Fitting a nanobody to a Methylophaga NTF2 family protein

A surface that mixes greasy side chains with charged and polar ones poses a chemical dilemma. Covering the greasy parts is favorable, but any polar group buried alongside them loses its water and needs a new partner. The largely helical site considered here, on a nuclear transport factor 2 (NTF2) family protein from Methylophaga, is such a surface.

The target sequence: MINDIAQFVESWLTAWNQHDLPEIMSHYSDKLEIYSPMLIKLGITATGKLQGKPVIAEYWQQALIKFPDLHFKLSQVTVGVDCLAISYQSVLNLPATEIMFWDTTGQIYKVIACYGVDRENTL

The starting nanobody (VHH): QVQLQESGGGLVQPGGSLRLSCAASGSISRILAMGWYRQPPGKQREWVATILSNGFTLYADSVKGRFAISRDNAKNTVYLQMNDLKPEDTAVYYCNARKLLSESWGQGTQVTVSS

Residues are numbered sequentially along each chain, not by an antibody scheme. All structures and binding effects are computed rather than measured, and may be mistaken. Each round mutates the incumbent, the best design so far.

Round 1 tries Tyr59Trp in the nanobody's second binding loop, CDR2. The starting design has no reliable placement on the target, so the tyrosine's partners are unknown. The mutation is predicted to weaken binding. The variant cannot be placed either, leaving no contacts to explain why.

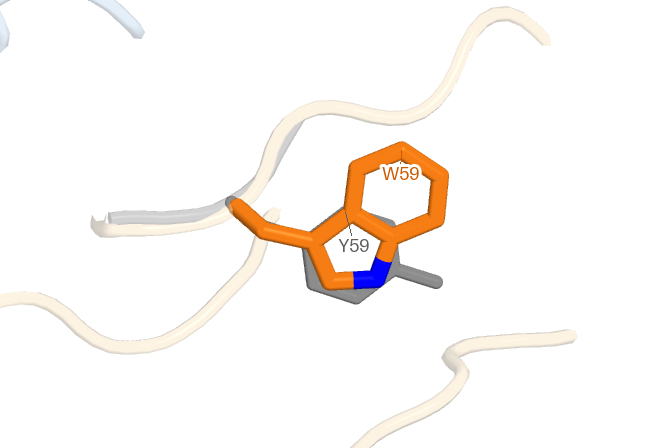
Tyr59Trp, with the old side chain gray and the new one orange; target residues, blue in other close-ups, are too distant to draw. Here and below, any dashes link polar atoms that lie close in one sampled model; only those that persist from model to model count as bonds in the text.

Round 2 pairs Ala33Leu/Leu52Lys, in CDR1 and CDR2, neither with known contacts. When they are introduced, the modelled complex is weaker. The added bulk and charge bring no trustworthy pose, and their effects cannot be separated.

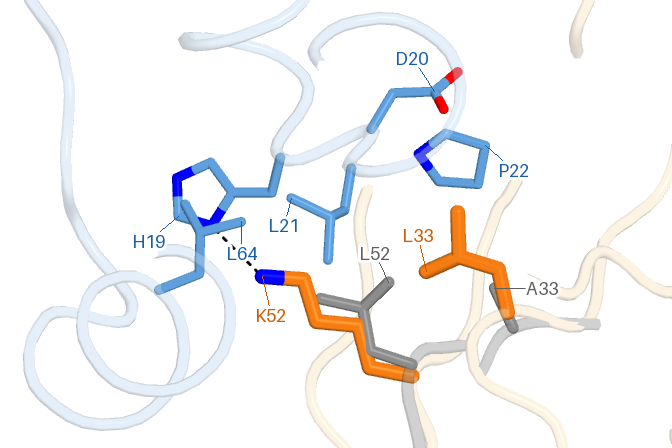
Ala33Leu/Leu52Lys near target His19, Asp20, Leu21, Pro22 and Leu64, with the old binder overlaid on the new pose.

Round 3 evaluates Leu52Gln alone, a polar replacement for that unplaced leucine. The result is a looser predicted binder than the incumbent. Position 52 may prefer a nonpolar side chain, though the docking remains too uncertain to say why.

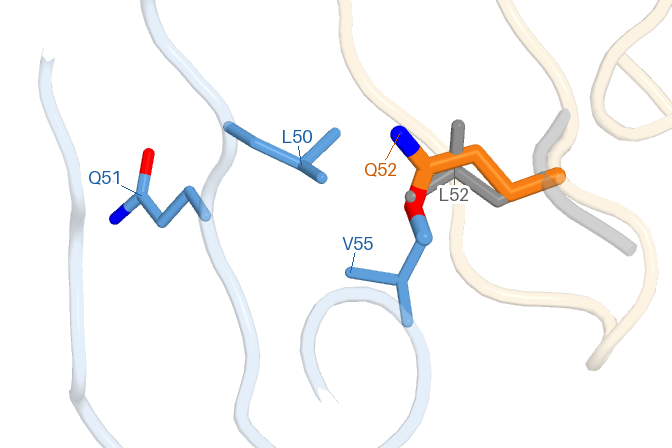
Leu52Gln near target Leu50, Gln51 and Val55, with the old binder overlaid on the new pose.

Round 4 brings Leu32Asn/Asn54Ala, in CDR1 and CDR2, again without known partners. Placed in the starting design, the pair shifts predicted binding very favorably, making a new incumbent. A credible pose emerges: Asn32 lies against target Glu58 and hydrogen-bonds to it, while Ala54 rests on target Gln61 and makes a backbone hydrogen bond there. An amide can satisfy a carboxylate as leucine cannot, which plausibly helps, but neither mutation is tested alone.

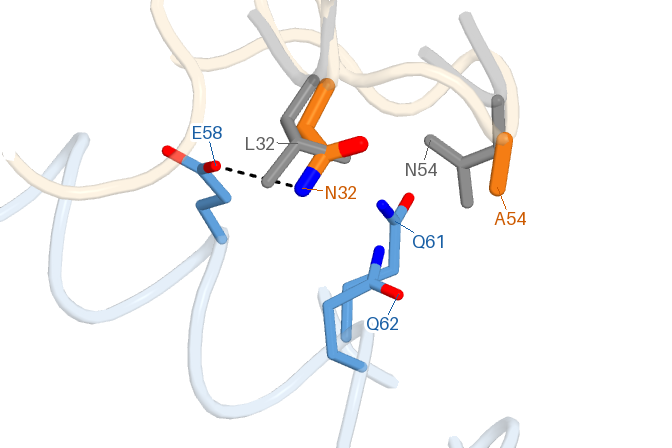
Leu32Asn/Asn54Ala with target Glu58, Gln61 and Gln62.

Round 5 tests Leu58Ser/Leu100Ile. In CDR2, Leu58 covers target Met25; in CDR3, Leu100 nestles against target Ile44, Glu58 and Tyr59, with a backbone hydrogen bond to that glutamate. Our model estimates that the pair greatly diminishes binding. The pose becomes uncertain, perhaps because serine gives up nonpolar surface while isoleucine's earlier branching fits poorly.

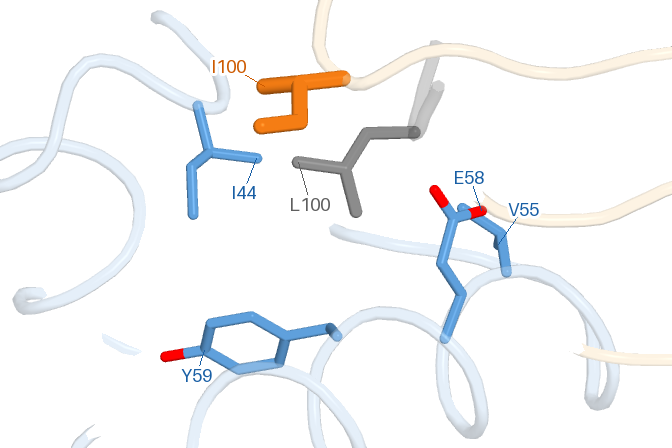
Leu100Ile superimposed on the earlier pose, with target Ile44, Val55, Glu58 and Tyr59.

Round 6 takes Ala33Leu alone, enlarging a residue that only grazes target Glu58. Our model suggests that this hinders recognition of the target. Leu33 presses on the glutamate, but the binder's Leu100 loses contact with target Tyr59, so the extra bulk may disturb packing nearby.

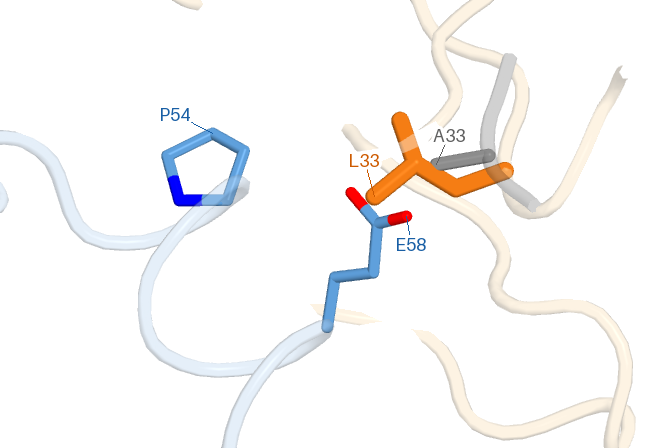
Ala33Leu with target Pro54 and Glu58.

Round 7 introduces Phe56Arg/Leu100Met. Phe56, in CDR2, lies on target Leu21 and Pro22, while Leu100 meets target Ile44, Glu58 and Tyr59. The pair is expected to weaken binding sharply. No dependable pose remains. Arginine's charge probably suits the nonpolar patch poorly, though the flexible methionine could also contribute.

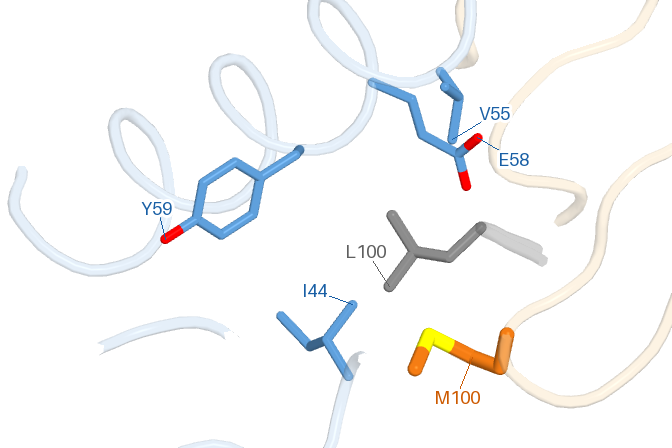
Leu100Met superimposed on the earlier pose, with target Ile44, Val55, Glu58 and Tyr59.

Round 8 makes Leu100Gly/Leu101Ser, shortening that same CDR3 leucine and its neighbor, which touches target Leu50. With both in place, the computed complex is weaker. Gly100 keeps the backbone hydrogen bond to target Glu58 but none of the packing, and Ser101 merely brushes target Ile44. Lost hydrophobic contact is the likely cost.

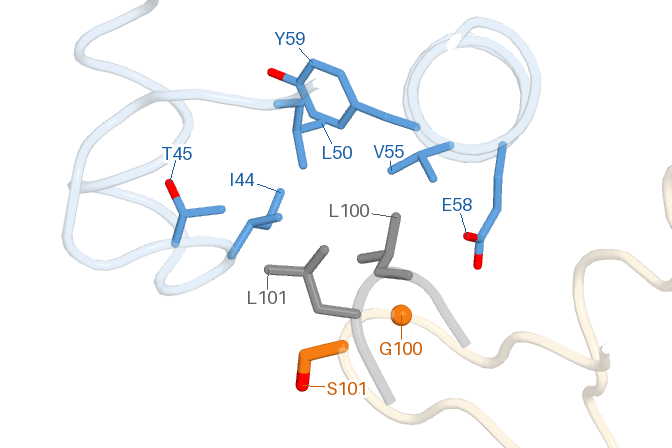
Leu100Gly/Leu101Ser with target Ile44, Thr45, Leu50, Val55, Glu58 and Tyr59.

Round 9 evaluates Thr50Tyr/Arg98Lys. Thr50 of CDR2 sits on target Pro54, and Arg98 of CDR3 lies along target Val55 and Glu58. The result is a far looser predicted binder than the incumbent, and it cannot be placed reliably. Tyrosine may crowd the proline, or lysine may be a poor substitute despite keeping the charge.

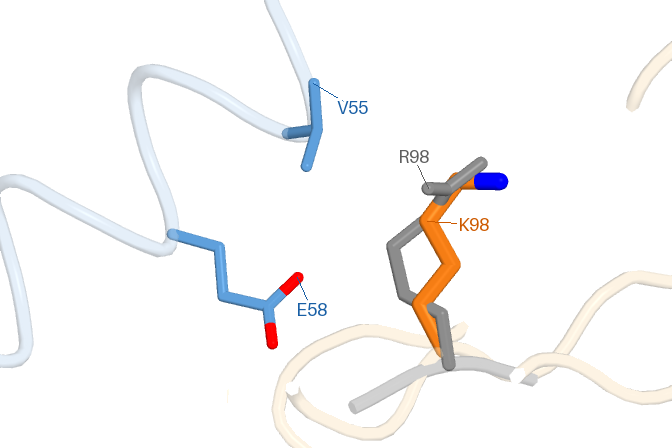
Arg98Lys superimposed on the earlier pose, with target Val55 and Glu58.

Round 10 changes only that arginine beside target Val55 and Glu58. Arg98His leaves predicted binding about where it was, so the incumbent keeps arginine. His98 retains both contacts and hydrogen-bonds to the glutamate. Elsewhere, the binder's Phe56 reaches target Gln61, and its Asp61 hydrogen-bonds to target Gln107. Since histidine is usually neutral, a full positive charge seems unnecessary here.

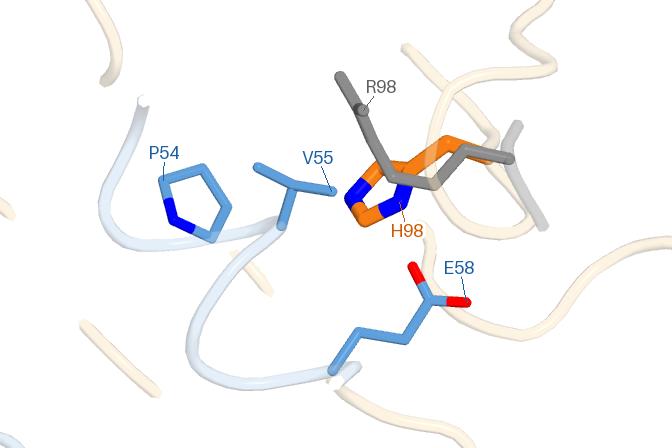
Arg98His with target Pro54, Val55 and Glu58.

Round 11 tries Thr50Val/Arg98Met, putting nonpolar groups where threonine meets target Pro54 and arginine meets target Val55 and Glu58. Our model estimates a large drop in binding. Both newcomers touch the proline, and Met98 keeps the valine contact. Target Glu58, however, loses its contact with binder position 98 and its hydrogen bonds with binder Asn32 and Leu100. New bonds to it from the binder's Ser53 apparently do not compensate.

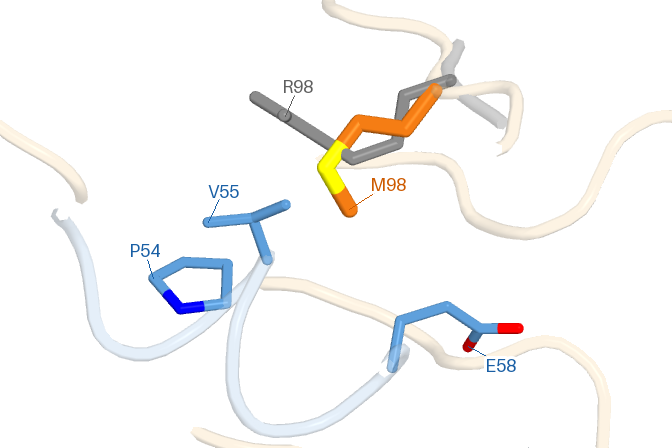
Arg98Met with target Pro54, Val55 and Glu58.

Round 12 tests Phe56Ile, replacing the ring that rests on target Leu21 and Pro22. Our model suggests that it enhances recognition, and it joins the incumbent. Ile56 touches the same residues, so the contacts alone do not explain the gain; a compact aliphatic group may simply fit them better.

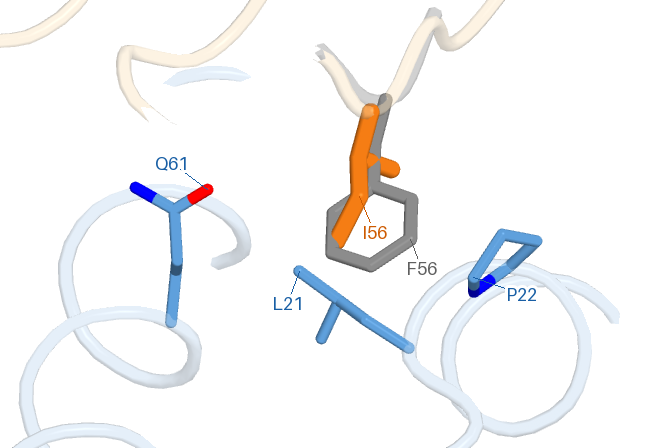
Phe56Ile with target Leu21, Pro22 and Gln61.

Round 13 brings Ala54Asp/Arg98Asn. In the current incumbent, Ala54 has a backbone hydrogen bond to target Gln61, and Arg98 lies on target Val55 and Glu58, forming a salt bridge with the latter. The pair is predicted to weaken binding greatly. Asp54 hydrogen-bonds to the glutamine, but Asn98 scarcely reaches the glutamate. The binder's Leu52 also leaves target Ala57, and its Ser53 stops bonding to target Gln61. Shorter reach and a more negative charge near an acidic residue are plausible causes.

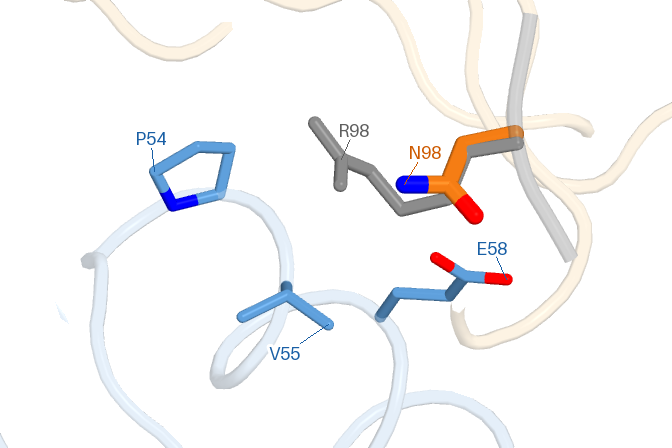
Arg98Asn with target Pro54, Val55 and Glu58.

Round 14 introduces Thr50Trp/Arg98Tyr, aromatic replacements for the residues on target Pro54 and on target Val55 and Glu58. The modelled complex is far weaker, with no convincing pose. Two large rings may be more than this stretch of helix can accommodate.

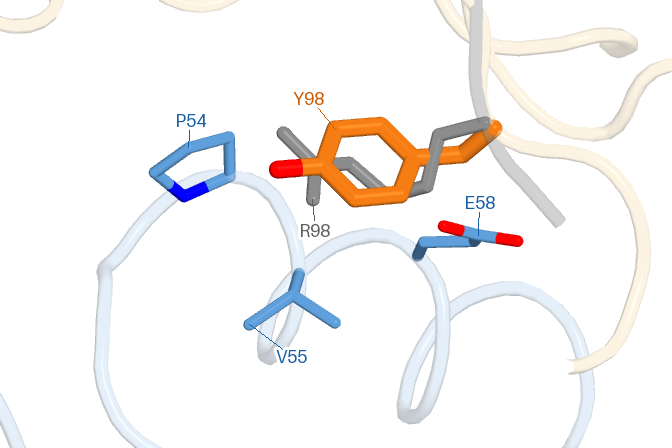
Arg98Tyr superimposed on the earlier pose, with target Pro54, Val55 and Glu58.

Round 15 evaluates Leu52Phe/Leu100Ile. Leu52 spans target Ala57, Glu58 and Gln61, while Leu100 still meets target Ile44, Glu58 and Tyr59. The variant is a much looser predicted binder than the incumbent. Phe52 keeps the same partners, but Ile100 retains only the backbone bond to the glutamate. The binder's Thr50 leaves target Pro54, and its Ser53 and Ala54 lose their hydrogen bonds to target Gln61. Both mutations preserve greasiness, which suggests that shape matters too.

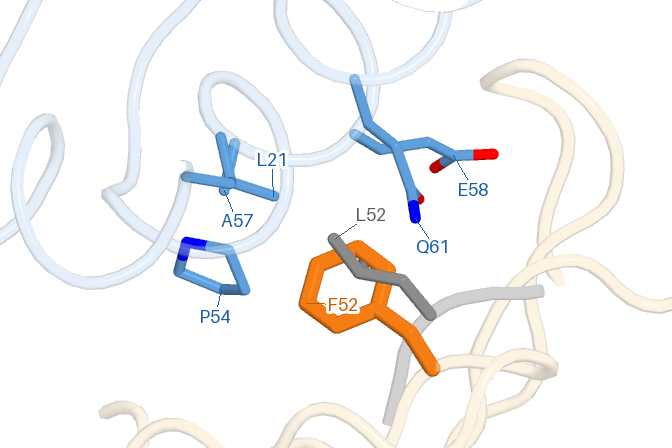
Leu52Phe with target Leu21, Pro54, Ala57, Glu58 and Gln61.

Round 16 tests Ala54Asn/Leu101Val. Ala54 has its backbone bond to target Gln61, and Leu101 leans on target Leu50. Placed in the incumbent, the pair shifts predicted binding favorably and is kept. Asn54 lies against the glutamine, while Val101 lightly brushes target Ile44, Thr45, Leu50 and Val55. The binder's Leu52 loses target Ala57, and its Ser53 loses the bond to target Gln61, so the contacts offer no clear reason for the gain.

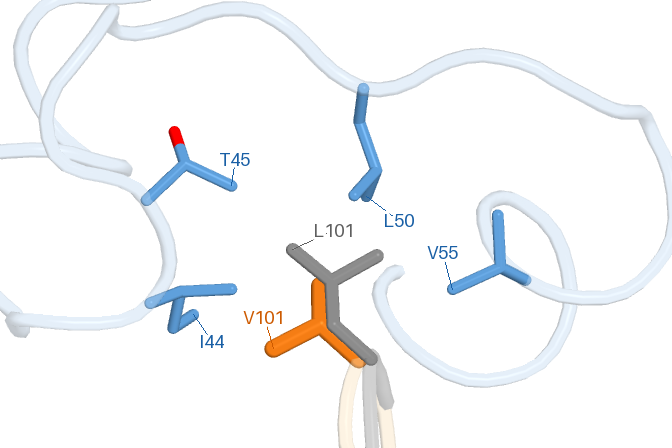
Leu101Val with target Ile44, Thr45, Leu50 and Val55.

This design is the best overall, with a confident modelled interface and far better predicted binding than the start. It carries Leu32Asn/Phe56Ile/Leu101Val, position 54 having returned to its original asparagine.

Its sequence: QVQLQESGGGLVQPGGSLRLSCAASGSISRINAMGWYRQPPGKQREWVATILSNGITLYADSVKGRFAISRDNAKNTVYLQMNDLKPEDTAVYYCNARKLVSESWGQGTQVTVSS

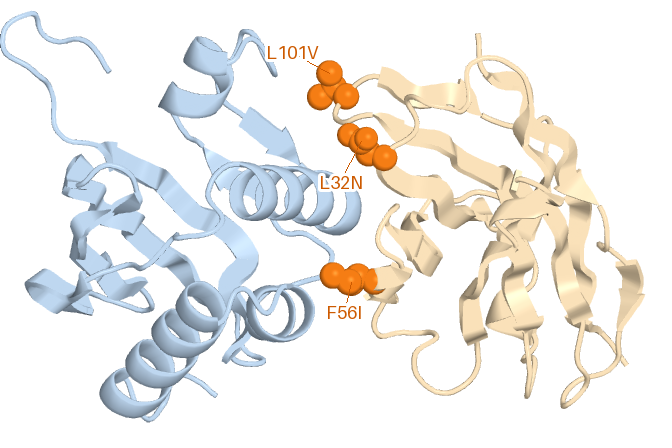
The whole final complex, target pale blue and binder pale orange, with side chains that differ from the start as orange spheres.

The predictions favor a binder that gives target Glu58 polar partners and surrounds them with well-fitted packing. Binder Asn32 supplies a hydrogen bond, and Leu100 adds a backbone bond while covering target Ile44 and Tyr59. Position 98 does best with arginine or histidine, which both cover target Val55 and can engage the glutamate.

Around that center, the favored binder residues are modest in size: Thr50 on target Pro54, Leu52 and Asn54 on target Gln61, Ile56 on target Leu21 and Pro22, Leu58 on target Met25, and Val101 near target Leu50. The framework's Trp47, never varied, adds contact with target Asp30, Lys53 and Pro54. The predictions disfavor extra bulk at binder position 33 and polar groups at 52. Less certainly, because these mutations come in pairs, they also argue against aromatics at 50 and 52, charge at 54 and 56, serine at 58 and 101, and replacing Leu100, even with its isomer.